Researcher: One glutamate on a strand of the target, a HicB family antitoxin from Chloroflexota, meets both CDR1 and CDR3 of our nanobody. Numbering runs sequentially along each chain, with no antibody scheme.

Target: MSDSITLKAETRLVDGVYWSGLSDLGLESSGDSLDMVHEELVHVVRSWIEFQDTAGTLGYSLSVIGFLDVRDETEIHLEFLEDLA

Starting nanobody: QVQLVETGGGLVQPGGSLRLSCTASGFPVIFRIITWYRQAPGKQRELVAVIYGVRGRTNYTDSVRGRFTISRDNTKNMVYLQMNSLKPEDTAVYYCNVGISDSWGQGTQVTVSS

Co-folded model of the target and the binder:
């Protein structure tokens, strides 16, 4: 049941510039196009995972937002929610 | 708690330089969008420069492009605004902010006058 988790990022268009983020984790980026902002957020998330893993806090940080039993082999997927409301 | 503190403002002659610093606590700056704004007396707050993304992408308002440089030091958790070739119209209180926040600090005053 904990072999894979999915982080769900929201994306907004604000004054002609795209914002995308994971508000529960305080991760965000920007871009001039949908593809750009998604690419930038992927880089932000990967860097955050490495930061947490090096600090030994990845499992804890994910548990705080509701993902339990995260292990070294657990896959972390990023999904973009494209409801631009 | 998330906090941003602006420093480095002062009085400078036209053509001079200043470097503003934004010290962040409670979050790593590399994961967020950090923006410098400024507000002159009687005017609306305006965007000056932004830095975002792991690779440190930047953008600037047209009136400062080529004169101002935004940068960051991820190990010190700081963002900077290097201001060169300063003009009297750059006189303002400068603020740094994170994401799309409505929360503003006290800012730092920059005055360009002969």
């Amino acid at each position: 049941m904990s072999d894979s988790i999915t982080l769900k990022a929201e994306t907004r268009l604000v004054d002609g510039v795209y914002w995308s983020g994971l508000s529960d984790l305080g991760l965000e980026s920007s871009g001039d196009s949908l593809d750009m902002v998604h690419e930038e957020l992927v880089h932000v998330v990967r860097s955050w995972i490495e930061f947490q893993d090096t600090a030994g806090t990845l499992g804890y940080s994910l548990s705080v937002i509701g993902f339990l039993d995260v292990r070294d082999e657990t896959e972390i997927h990023l999904e973009f929610l494209e409801d631009l409301a | 708690q998330v906090q941003l503190v602006e420093t480095g403002g002062g009085l400078v002659q036209p053509g001079g330089s200043l470097r503003l610093s934004c010290t962040a606590s409670g979050f790593p700056v590399i994961f967020r969008i950090i923006t410098w704004y400024r507000q002159a007396p009687g005017k609306q707050r305006e965007l000056v420069a932004v830095i975002y993304g792991v690779r440190g992408r930047t953008n600037y308002t047209d009136s400062v492009r080529g004169r101002f440089t935004i940068s960051r030091d991820n190990t010190k958790n700081m963002v900077y605004l290097q201001m060169n070739s300063l003009k009297p119209e750059d006189t303002a209180v400068y603020y740094c902010n994170v994401g799309i926040s409505d929360s503003w600090g006290q800012g730092t005053q920059v005055t360009v006058s002969s």

Modeller: That glutamate is the target's E28. Every structure and binding effect we discuss is computed, not measured. Each variant is compared with the incumbent, the best design so far.

Researcher: What's the verdict on F31W?

Modeller: Unfavourable, with weaker binding predicted. F31 in CDR1 nestles among the target's L27, V44, S47, W48 and F51, and their backbones join F31 to E28 by a hydrogen bond. Tryptophan seems compatible with this largely hydrophobic patch, but the variant can't be placed reliably, so the cause is unclear.

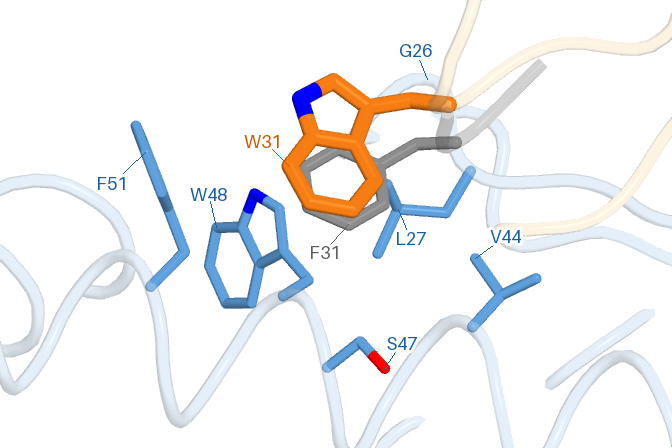
F31W beside target L27, V44, W48 and F51, with the old side chain gray, the new one orange and target residues blue. Here and below, any dashes link polar atoms that lie close in one sampled model; some don't hold up in repeat predictions, and the text doesn't count them.

Researcher: How should V54N rank against the incumbent?

Modeller: Below it in predicted binding. V54 in CDR2 rests against the target's helical H43 and V44. With asparagine the binding mode is uncertain; a polar amide probably replaces that nonpolar contact poorly.

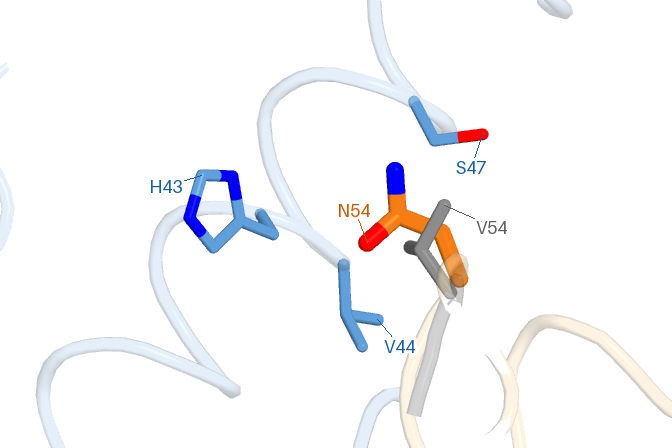
V54N with target H43, V44 and S47.

Researcher: Could R55G weaken the interaction?

Modeller: Yes, the prediction is weaker. R55 in CDR2 forms salt bridges with the target's E39 and E40. Glycine removes the charge and may loosen the loop, either of which could explain why no dependable complex emerges.

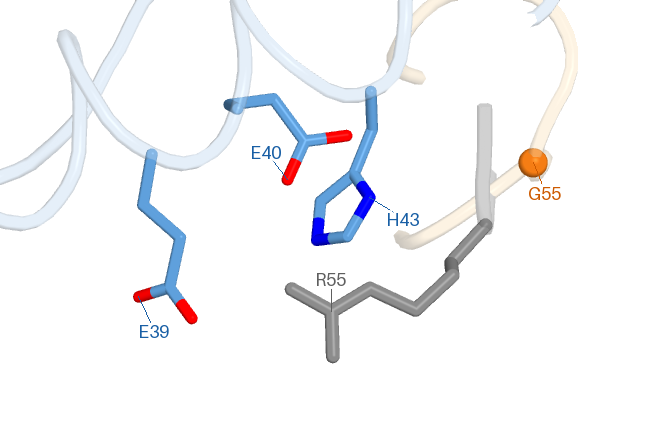
R55G with target E39, E40 and H43.

Researcher: Label I33V as gain, loss or neutral.

Modeller: A predicted gain. In CDR1, valine keeps isoleucine's contacts with the target's W19, E28, S29 and S30, including the backbone hydrogen bond to E28. The smaller branched side chain may fit this strand more comfortably, though the contacts don't show why. I33V enters the incumbent.

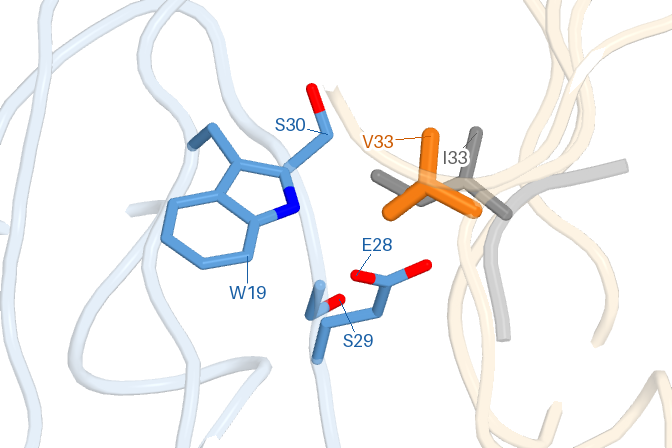
I33V with target W19, E28, S29 and S30.

Researcher: Thinking about R32S. Worth it?

Modeller: Probably not; binding is predicted to fall sharply. R32 in CDR1 lies along the target's G26 and E28, hydrogen-bonding to the G26 backbone and forming a salt bridge with E28. Serine is short and neutral, presumably unable to replace these, and the variant has no convincing placement.

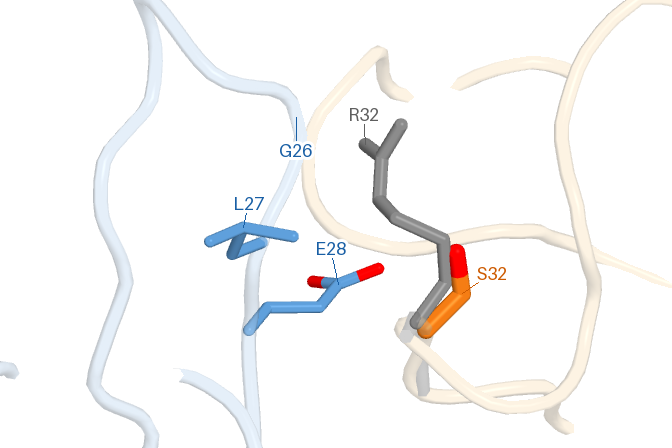
R32S with target G26, L27 and E28.

Researcher: How does I100L affect recognition of the target?

Modeller: Predicted recognition looks essentially the same. Both isomers at this CDR3 position touch the target's R12, V14 and W19, suggesting some tolerance in hydrophobic shape. The incumbent keeps I100.

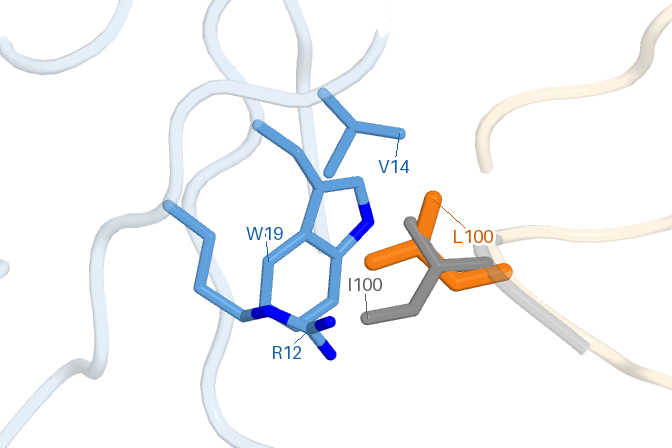
I100L with target R12, V14 and W19.

Researcher: What's the verdict on Y52F?

Modeller: Unfavourable in the prediction. Either ring in CDR2 meets the target's S30, and the binder's R57 even gains contact with target M36. Only a hydroxyl is removed, and the contacts don't explain its value. Y52 stays.

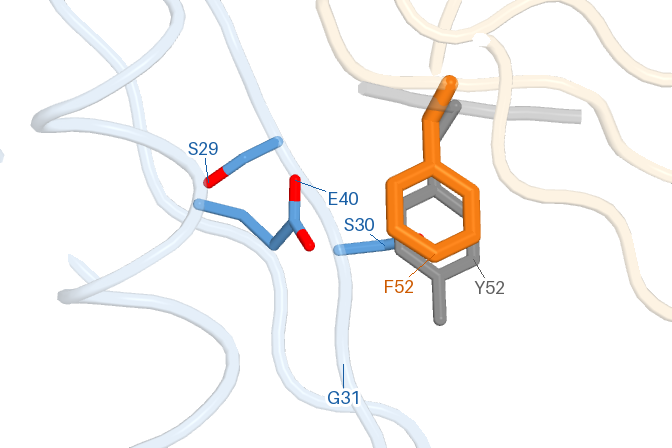
Y52F with target S29, S30, G31 and E40.

Researcher: Where does V33A rank?

Modeller: Level with the incumbent in computed binding. Alanine loses the target's S30 but keeps W19, S29 and the backbone bond to E28. The binder's T35 and V50 now reach W19, and its N59 hydrogen-bonds to target D32, perhaps compensating. V33 stays.

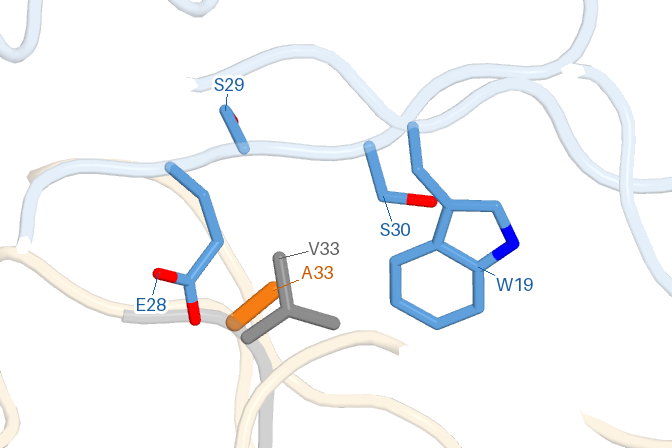
V33A with target W19, E28, S29 and S30.

Researcher: Could G53A weaken the interaction?

Modeller: Yes, severely, according to the prediction. G53 in CDR2 only grazes the target's S29, E40 and V44, yet with alanine the pose becomes unreliable. There may be no room for a methyl group, or the loop may need backbone angles that favor glycine.

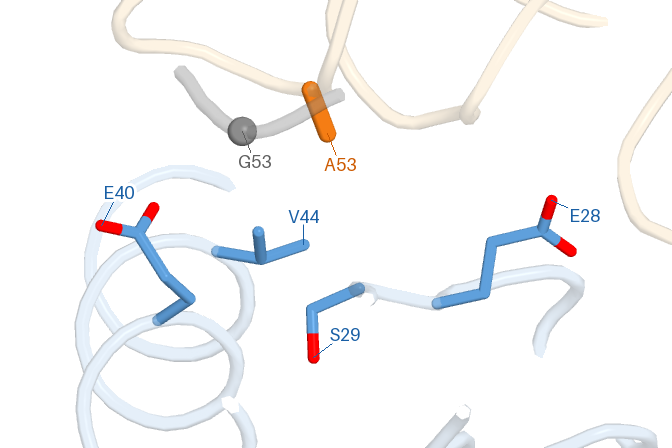
G53A with target E28, S29, E40 and V44.

Researcher: Gain, loss or neutral for F31L?

Modeller: A large predicted loss, with no trustworthy binding mode. Leucine is hydrophobic but lacks the broad, flat ring that F31 lays among the target's L27, V44, W48 and F51. Hydrophobicity alone seems insufficient.

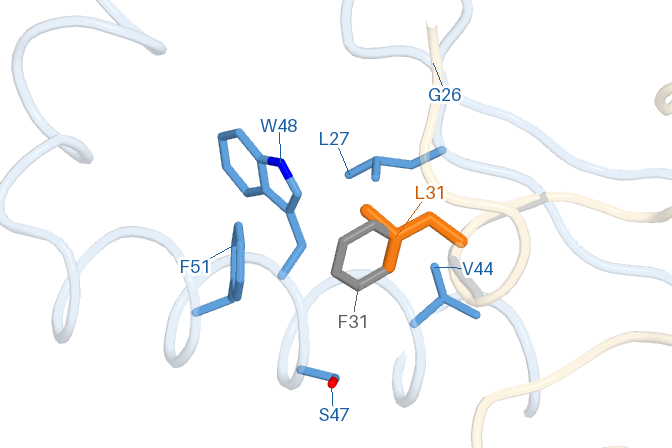
F31L, laid onto the earlier design's pose, with target L27, V44, W48 and F51.

Researcher: Thinking about F31W again, now alongside V33. Worth it?

Modeller: Probably, yes. A gain in binding is predicted. W31 keeps the target's L27, V44, W48 and F51 and the backbone bond to E28, and adds a hydrogen bond to S47, which phenylalanine's ring can't donate. Only I33V separates this from the earlier attempt, so the smaller neighbor may let the indole settle. W31 joins the incumbent.

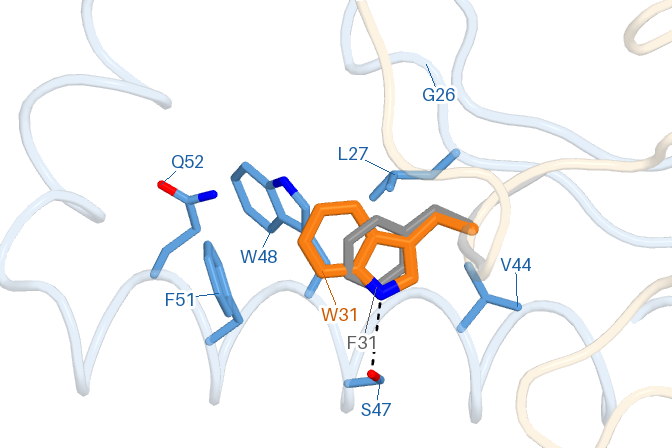
F31W with target L27, V44, S47, W48 and F51.

Researcher: Help me understand the effect of V98R on recognition.

Modeller: Predicted recognition suffers greatly. V98 in CDR3 just brushes the target's E28. An opposite charge sounds attractive, but no credible complex results. Arginine may crowd the interface or disturb the base of the loop.

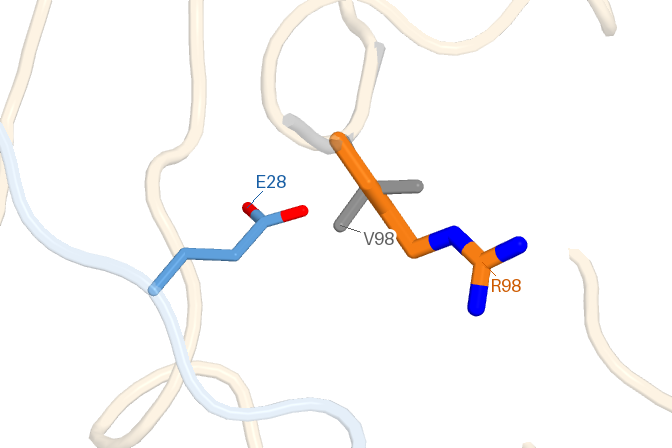
V98R with target E28.

Researcher: What's the verdict on Y52F with W31 present?

Modeller: Strongly unfavourable, with much weaker binding predicted. F52 retains the target's S30 and adds M36 and E40, but the binder's W31 loses both its V44 contact and its hydrogen bond to S47. Tyrosine may help hold an orientation that suits CDR1.

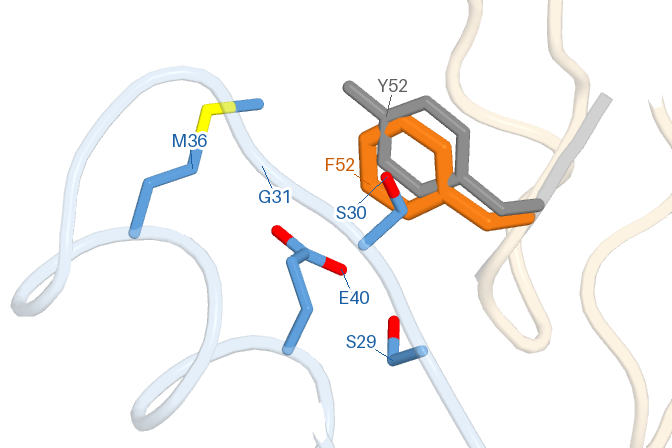
Y52F with target S30, M36 and E40.

Researcher: How should G99E rank?

Modeller: Below the incumbent in predicted binding. G99 in CDR3 makes a backbone hydrogen bond to the target's E28, whereas E99 leans on target W19. The binder's I100 takes over that bond, reaching target S23 and G26 and leaving R12, while binder R32 loses its salt bridge to E28. Extra negative charge may be unwelcome on this acidic surface.

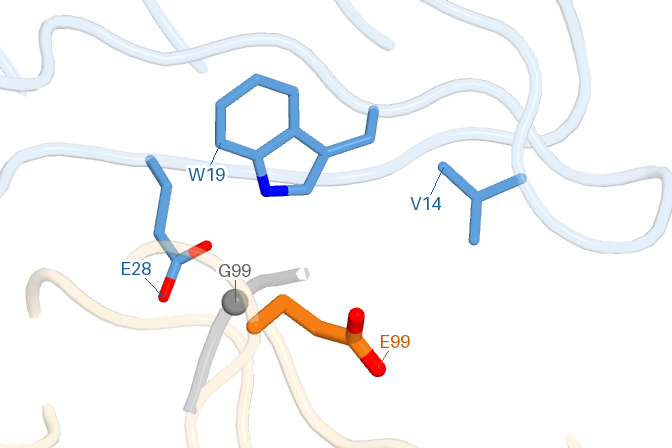
G99E with target V14, W19 and E28.

Researcher: Could V33G weaken the interaction?

Modeller: Yes, a steep drop is predicted. In this incumbent, V33 contacts the target's E28, S29 and S30. Glycine leaves the placement in doubt, plausibly because it removes the side chain and loosens a backbone that bonds to E28.

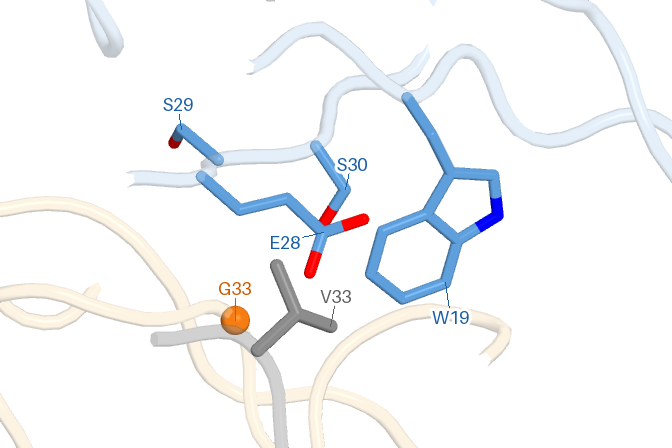
V33G with target W19, E28, S29 and S30.

Researcher: Label V33A, now alongside W31.

Modeller: A predicted loss. Alanine keeps the bond to the target's E28 and touches W19, but again gives up S30. The binder's T35 and V50 gain W19, and I100 gains target V14. The earlier N59 hydrogen bond doesn't appear, which might matter, though the contacts don't settle why alanine is tolerated only with F31.

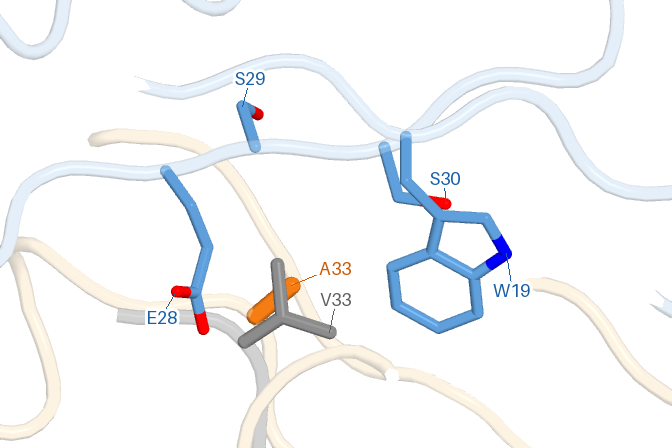
V33A with target W19, E28, S29 and S30.

Researcher: Thinking about G99R. Worth it?

Modeller: Probably, yes; binding is predicted to improve. R99 lies against the target's V14 and W19 and forms a salt bridge with D15 in a target loop. As with G99E, binder I100 inherits the E28 backbone bond and trades R12 for S23 and G26, while R32 loses its salt bridge. Since both variants share those shifts, the D15 pairing and V14 contact likely make the difference. R99 is carried forward.

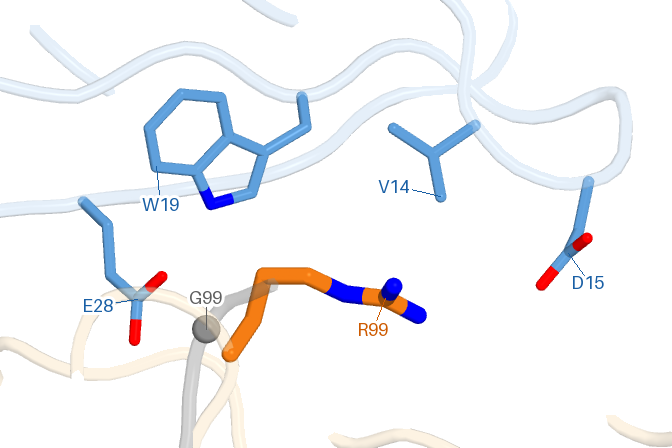
G99R with target V14, D15, W19 and E28.

Researcher: Which design is best overall?

Modeller: The one carrying F31W, I33V and G99R. Its predicted binding is far better than the starting design's, with moderate confidence in the interface.

Final nanobody: QVQLVETGGGLVQPGGSLRLSCTASGFPVIWRVITWYRQAPGKQRELVAVIYGVRGRTNYTDSVRGRFTISRDNTKNMVYLQMNSLKPEDTAVYYCNVRISDSWGQGTQVTVSS

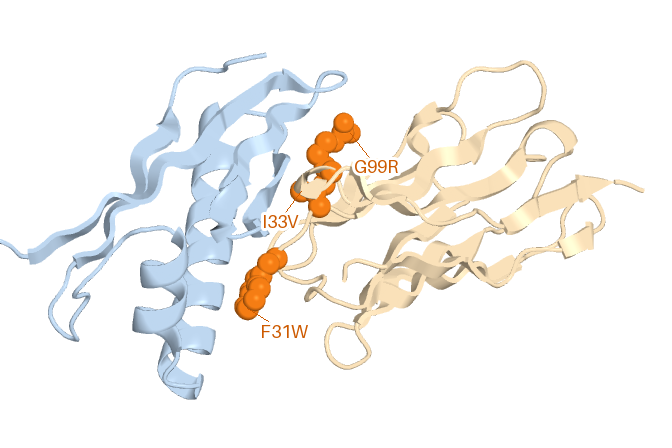
The final complex, with the target pale blue, the binder pale orange and side chains differing from the start as orange spheres.

Researcher: So what does this target want from a binder?

Modeller: The predictions favor backbone hydrogen bonds to the target's E28, here from binder positions 31, 33 and 100. They favor an aromatic at 31 for the patch around target W48, preferably tryptophan bonding to S47, provided 33 is valine rather than isoleucine. CDR2 does best with Y52, a glycine at 53 and nonpolar V54, while 100 accepts isoleucine or, where tried, leucine.

Arginines suit particular places: binder 32 beside target G26 and E28, 55 and 57 facing E40, and 99 reaching D15. The predictions argue against arginine at 98, glutamate at 99, leucine at 31, asparagine at 54, alanine at 53, removing the Y52 hydroxyl, or shortening R32, V33 or R55.